A tyrosine on a surface loop, with an acidic loop to one side and several lysines nearby, marks this site on the bacterial GTP pyrophosphokinase Rsh. The binder is a 73-residue minibinder built from two helices. All structures here are computed, and each gain or loss in binding is a judgement drawn from the predicted interface, with nothing measured.

Target sequence: MWSRDLYAKTLMFAAERHKDQKMKDKNVSYIVHLSLVAMELINLFATVKGFDEDYAIQTALLHDVIEDTDAQYSEVEKHFGGKIADGVLALTKDYSLPKEAQMKDSVARILKQPREISLVKMSDRISNLNPPPVSWDKEKIKNYYEETIFIYDSLHRADETMAQRLREKTESYKRFL

Starting binder: NAARALIEARMRAIEREMAAVRKMVRAVQRRIRRLAASGRHNSPEYRRLEERHMALMRILRRLEKELDDVEDQ

Computed backbone of the complex, before any changes:
């Protein structure tokens, strides 16, 4: 059973680091996105057992802290330990690569982590498969859909129930093509 | 038209800046690998290089988002 106290500690840390960040094209704090990603995992863990639930949930709450803020690996490691910091780092894109190579690289690093990190990535994508931003053209929507297929193909073996949820969201997303 | 040409010129300028920053990232990465190979990954120089590496990555992320925003105009 996941810890409410670890959740609260981790959410507070993430909220502080993301305090000035909004969700894209919305006047809504970024912590809403982080909470939605964690909620996908919490819902999964109500019926699926055998995972380190605290590890998955804490990593989900922290998954963008290195990418979107000035927090460094060493700060995450100090507060949450090396296992979580490694997971967050694997979920962080390498922007020195060409854009088209970044997700392939990130997915390869995720696959070297415990399978909970694959769950975090799938949960993150699930939470983002909402109606696309109004600013996106059809090419961007198609690219996002194709990237989602790549994520599914790469990570679905981590858990069948999470994979089914991602598949359903991906199929629904086709109506925007 | 003049508006489209201006947008394209801005995109090319951002892309050139990204290329320059990527070159700096590769140089920093080489120095980090050399220090690690010599057993100096606990040194102050190694820590400063890691900080520089992450700062350059944040610059690349910002430039990539700026390029995306310009494309959407």
């Amino acid at each position: 059973m996941w810890s409410r106290d670890l959740y609260a500690k981790t959410l507070m840390f993430a909220a502080e680091r993301h305090k000035d960040q909004k969700m894209k094209d919305k006047n809504v704090s970024y912590i809403v996105h982080l909470s939605l990603v964690a909620m996908e995992l919490i819902n999964l863990f109500a019926t699926v057992k055998g995972f380190d639930e605290d590890y998955a949930i804490q990593t989900a709450l922290l998954h963008d802290v290195i990418e979107d803020t000035d927090a460094q690996y060493s700060e995450v490691e100090k507060h949450f330990g090396g296992k979580i910091a490694d997971g967050v780092l694997a979920l962080t894109k390498d922007y020195s690569l060409p854009k088209e190579a970044q997700m392939k690289d990130s997915v390869a690093r995720i696959l070297k982590q415990p399978r909970e990190i694959s769950l975090v990535k799938m949960s993150d994508r699930i939470s983002n498969l909402n109606p696309p931003p109004v600013s996106w053209d059809k090419e961007k929507i198609k690219n996002y859909y194709e990237e989602t297929i790549f994520i599914y193909d790469s990570l679905h073996r981590a858990d069948e129930t999470m994979a089914q949820r991602l598949r359903e969201k991906t199929e629904s997303y086709k109506r925007f093509l | 038209n003049a508006a489209r040409a201006l947008i394209e010129a801005r995109m090319r300028a951002i892309e050139r800046e990204m290329a320059a920053v990527r070159k700096m990232v590769r140089a920093v990465q080489r120095r980090i690998r050399r220090l690690a190979a010599s057993g100096r990954h606990n040194s102050p120089e190694y820590r400063r290089l890691e900080e520089r590496h992450m700062a350059l990555m944040r610059i690349l992320r910002r430039l990539e988002k700026e390029l995306d925003d310009v494309e959407d105009q």

At the start, the binder's second helix lays M57, L60, R61 and E64 against that tyrosine, the target's Y95. From the first helix, R22 and V25 reach the target's S96.

Round 1 combines V25T, R61E and E64D, and the result is a large predicted loss. Beforehand, V25 touches the target's S96, R61 forms a salt bridge with target D68, and E64 hydrogen bonds to target Q102. The variant has no reliable placement. An acid facing the acidic loop is a plausible cause, though the mutations cannot be separated. The starting design stays.

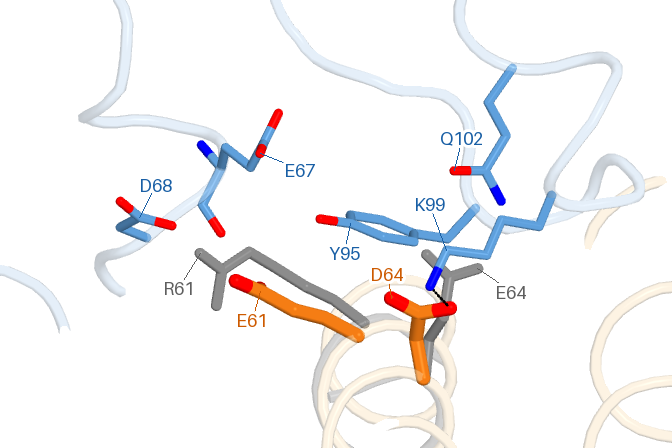
R61E and E64D near target E67, D68, Y95, K99 and Q102, with old side chains gray, new ones orange and target residues blue. In every panel, a dashed line is a polar contact in that particular model; a bond that most other predictions lack is treated as absent in the text.

Round 2 tries M57N, in the second helix, for a predicted gain. The methionine rests against the target's Y95 and S96. Asparagine keeps the Y95 contact and hydrogen bonds to the backbone of K93 and Y95, so a small amide probably suits the loop's exposed backbone better than a nonpolar chain. N57 joins the best design so far.

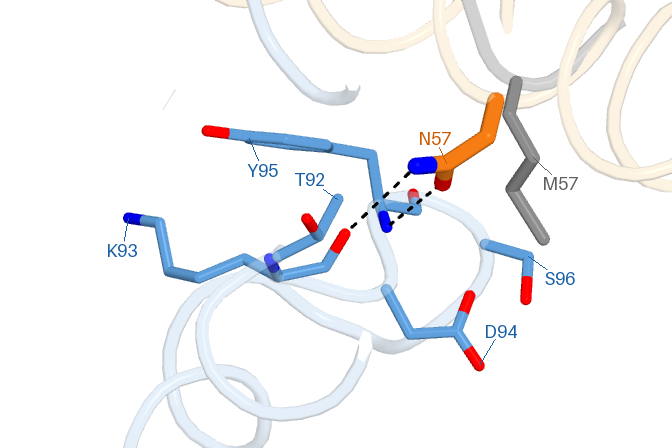
M57N beside the target loop from T92 to S96.

In round 3, N57M, E64Q and D72E together bring a predicted loss. Back as methionine, residue 57 touches the target's D94 and S96 but gives up its backbone hydrogen bonds. Q64 retains Y95 without target K99 or Q102, while E72 keeps a salt bridge to target K140 and adds one to K24. Undoing round 2 may explain the loss, but the other mutations could contribute. None is kept.

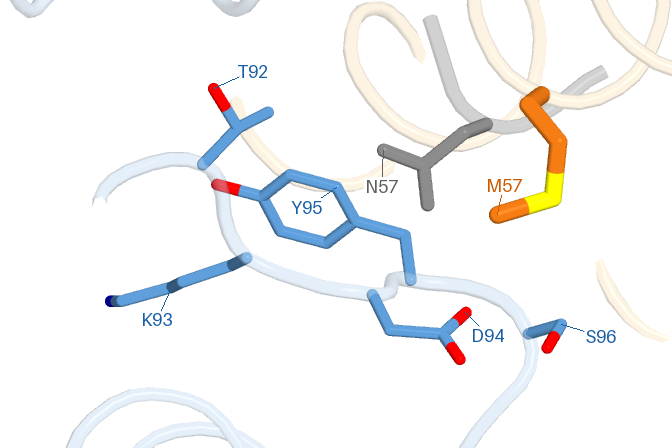
N57M with target T92, K93, D94, Y95 and S96.

R58E, alone in round 4, causes a large predicted loss. This second-helix arginine hydrogen bonds to the backbone of the target's I66 and T69 and lies against D70. With glutamate, the model finds no convincing complex. Glutamate cannot donate those bonds and is probably repelled by the acidic loop, so R58 stays.

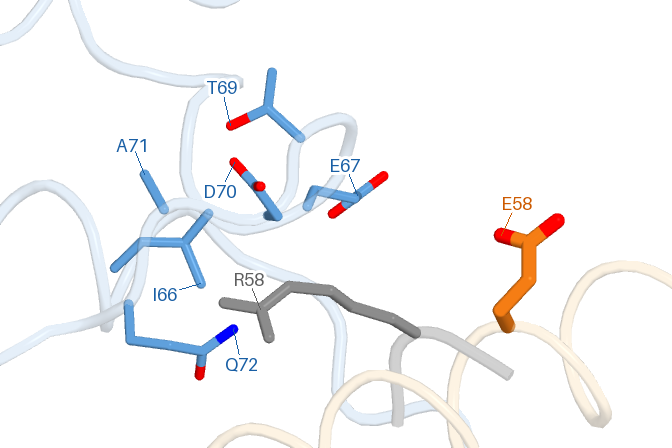
R58E next to target I66, E67, T69, D70, A71 and Q72.

Round 5 makes A3R, M24Q and R61K, and the prediction is a gain. Positions 3 and 24, in the first helix, have no lasting target contact before or after. K61 does what the arginine does in the preceding design, touching Y95 and forming salt bridges with the target's E67 and D68. The contacts do not explain the gain. All three mutations carry forward.

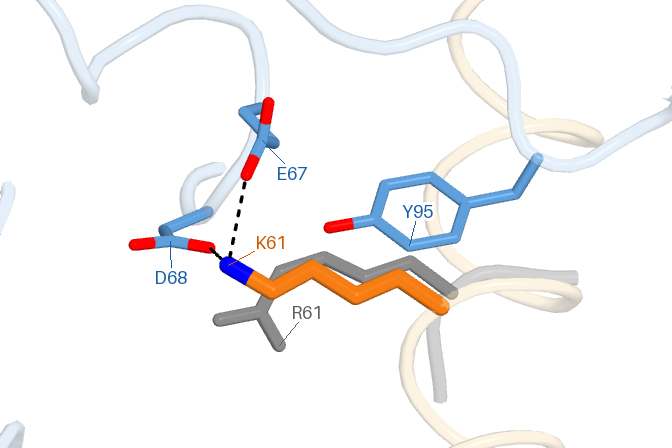
R61K among target E67, D68 and Y95.

Round 6 brings R22M, E51D and E64K, with a large predicted loss. In the best design so far, R22 hydrogen bonds to the backbone of target Y95 and S96, E51 to target S74, and E64 to target Q102. The variant cannot be placed with confidence. A lysine at 64 might be repelled by target K99, and methionine cannot replace the arginine's bonds, but neither is tested alone. The set is dropped.

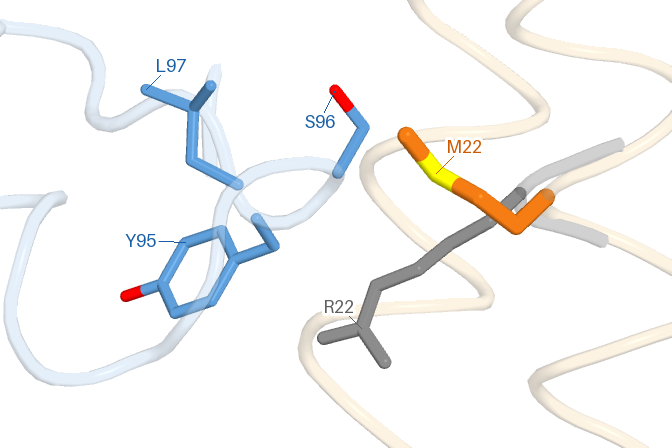
R22M near target Y95, S96 and L97, with the variant laid onto the earlier design's pose.

D72A, in round 7, leaves predicted binding about the same. The aspartate, at the end of the second helix, forms a salt bridge with target K140, whereas alanine makes no lasting contact. An ion pair at the rim, probably exposed to water, seems to be worth little. D72 remains.

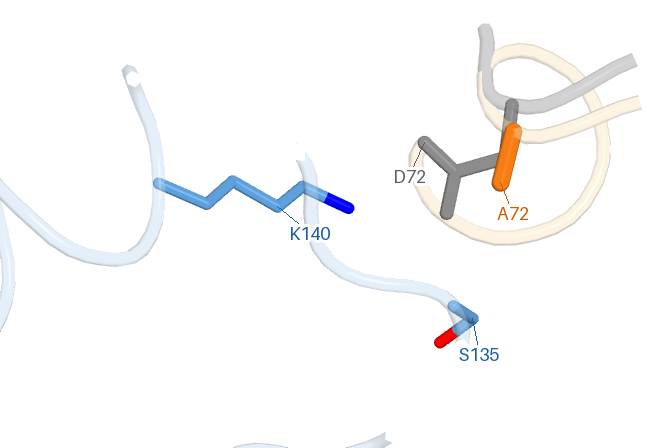
D72A with target S135 and K140.

Round 8 introduces R22K, E51R and E64Q, which yield a predicted gain. K22 still touches the target's S96 but lacks the arginine's backbone hydrogen bonds. R51 keeps contact with target Q72 and loses the bond to S74. Q64 preserves the glutamate's contacts with target Y95 and K99 and its hydrogen bond to Q102, suggesting that this position can do without a charge. Nothing in these contacts clearly accounts for the gain, and the mutations enter the best design so far as a group.

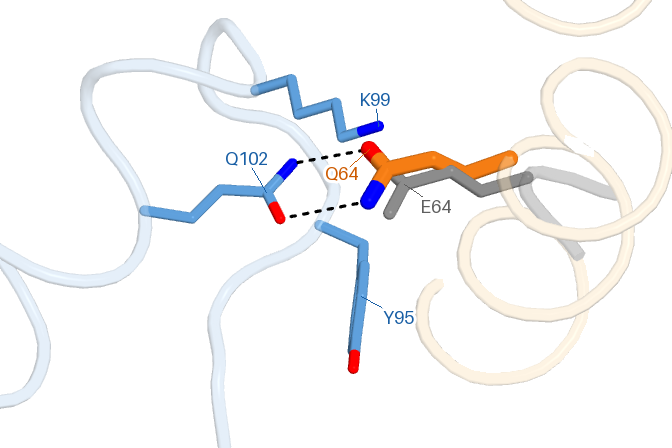
E64Q beside target Y95, K99 and Q102.

Round 9 lengthens a second-helix acid with D68E, and the prediction is essentially unchanged. Either residue forms a salt bridge with target K99, and the variant adds a backbone hydrogen bond to K140. Side-chain length appears to matter little here, and the binder keeps D68.

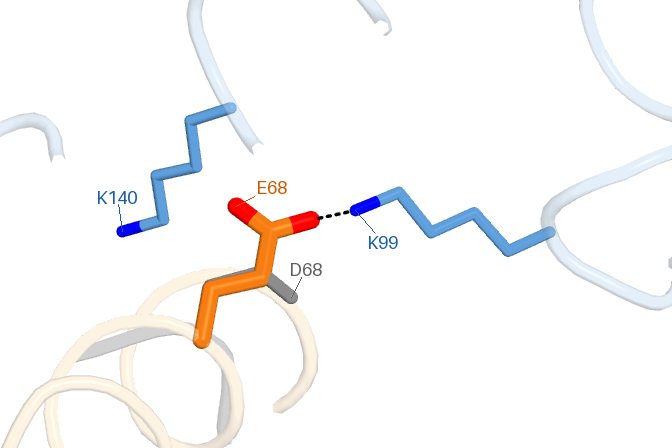
The binder's D68E near target K99 and K140.

A2E, R40L and N42H make up round 10 and give neither a predicted gain nor a loss. Position 2 is at the start of the first helix, and 40 and 42 are in the connecting loop. None holds a target contact in either form, which fits the result. They are not adopted.

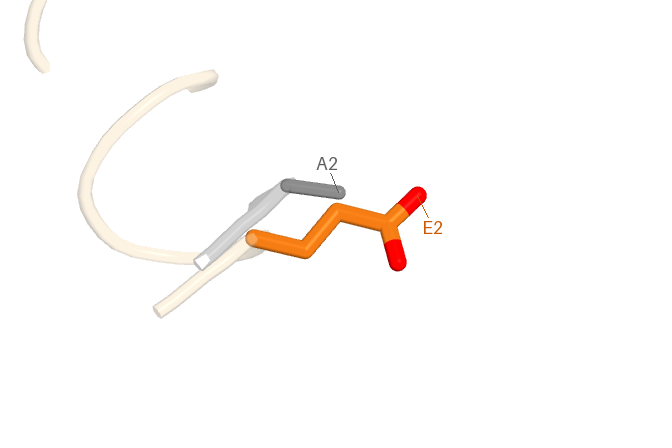
A2E, with no target residue close enough to draw.

For round 11, E50N, K61S and Q64N produce a large predicted loss. Residue 50 gives up only a glancing contact with target Q72. S61 hydrogen bonds to the backbone of target E67 but loses the salt bridges to E67 and D68. N64 still touches Y95 but no longer reaches target K99 or Q102. The shorter side chains at 61 and 64 are the likely culprits, though their shares are unknown. The best design so far stands.

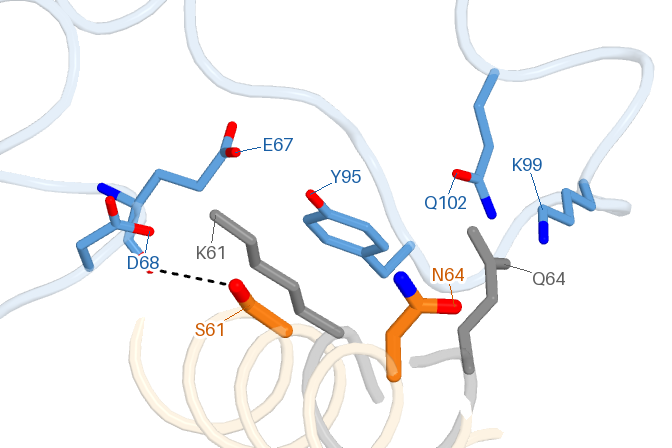
K61S and Q64N with target E67, D68, Y95, K99 and Q102.

Round 12 tests L6R, with no appreciable predicted change. Neither leucine nor arginine engages the target from this early part of the first helix, and L6 is retained.

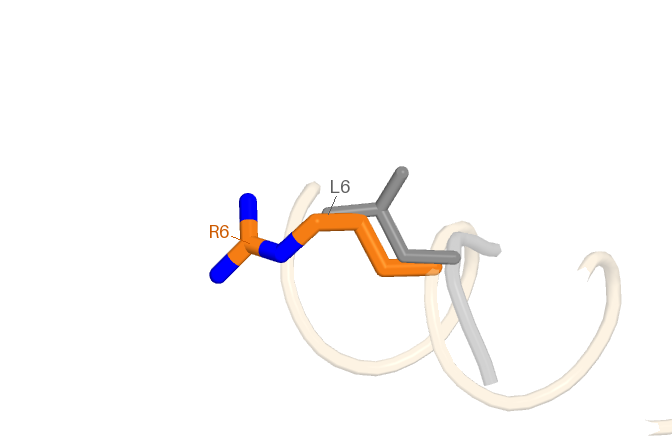
L6R, with no target residue near enough to be shown.

With N57W, L60Y and D72N, round 13 ends in a large predicted loss. Beforehand, N57 bonds to the target's loop backbone, L60 sits against Y95 and S96, and D72 pairs with target K140. Afterwards, no dependable binding position emerges. Since removing the charge at 72 makes little difference in round 7, the bulky rings probably crowd the Y95 loop. The mutations are discarded.

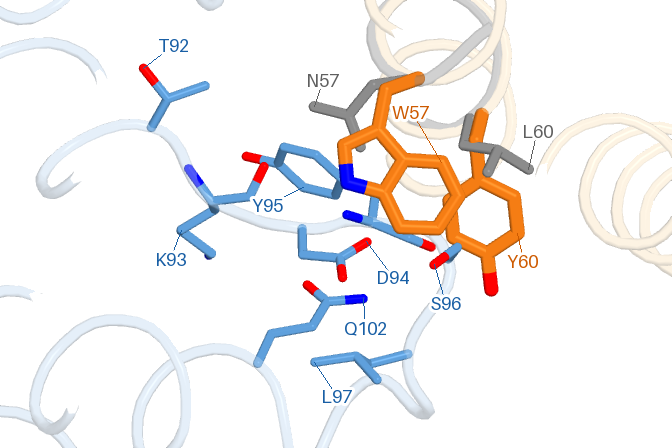
N57W and L60Y by target T92 to L97 and Q102, with the variant laid onto the earlier design's pose.

Round 14 changes only Q64I, and a large predicted loss follows. Glutamine touches the target's Y95 and K99 and hydrogen bonds to Q102, whereas isoleucine merely grazes Y95. The binder shifts, gaining contacts elsewhere but losing the bond from N57 to the target's K93 backbone. A branched, nonpolar side chain apparently lacks the reach and polar tip needed here. Q64 stays.

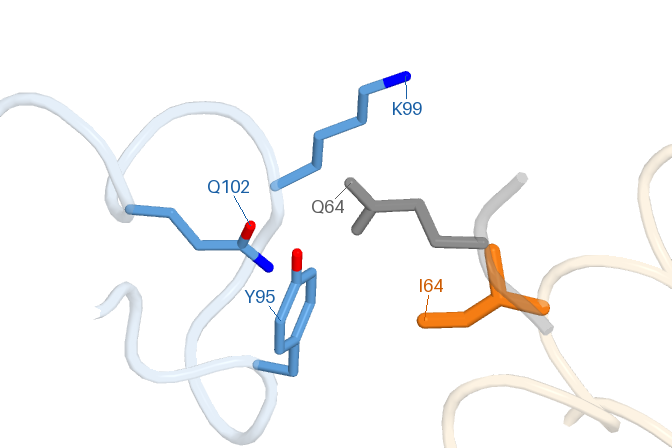
Q64I with target Y95, K99 and Q102.

In round 15, R47L leaves the prediction about level. The arginine, early in the second helix, has no lasting target contact, and leucine only brushes target S74, probably too lightly to matter. It is not carried forward.

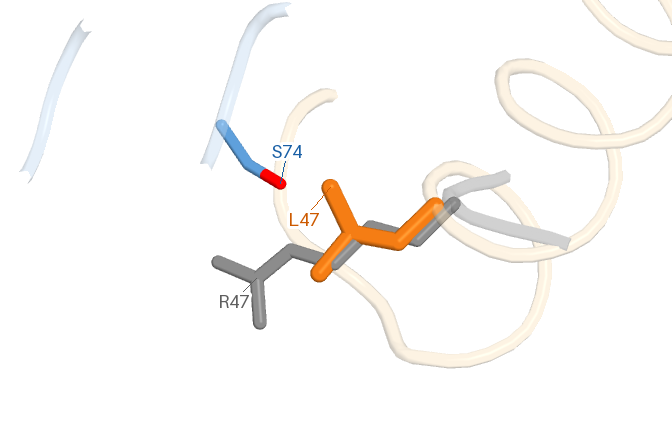
R47L near target S74.

The best design overall comes from round 8 and carries A3R, R22K, M24Q, E51R, M57N, R61K and E64Q. It shows a large predicted gain over the start, with a confidently modelled interface.

Final binder: NARRALIEARMRAIEREMAAVKKQVRAVQRRIRRLAASGRHNSPEYRRLERRHMALNRILKRLQKELDDVEDQ

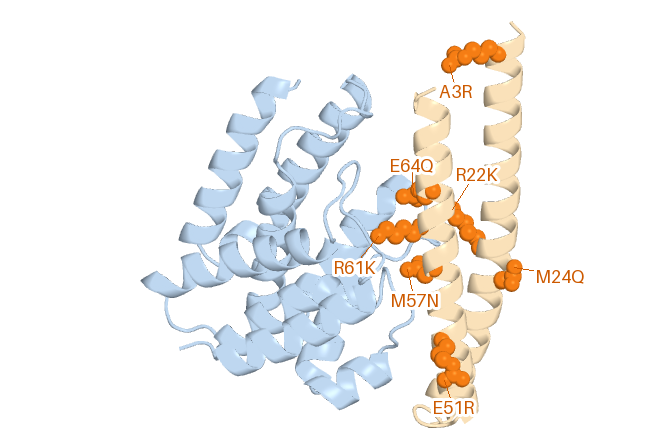
The final complex, with the target pale blue, the binder pale orange and side chains that differ from the start as orange spheres.

The predictions favor a binder whose second helix surrounds the target's Y95 and presents positive charge to the acidic loop. They prefer asparagine at binder position 57 for the loop backbone, arginine at 58, and a long basic residue at 61 for target E67 and D68. Position 64 does best with glutamine or glutamate, long and polar enough to reach target Q102. L60, K22 and V25 complete the contact around target S96, and an acid at 68 pairs with target K99.

The salt bridge from 72 appears dispensable, and positions 2, 6, 40, 42 and 47 tolerate the changes tried. The clearest things to avoid are an acid at 58 and isoleucine at 64. Combined mutations also argue, less directly, against an acid at 61, short side chains at 61 and 64, and bulky aromatics at 57 and 60.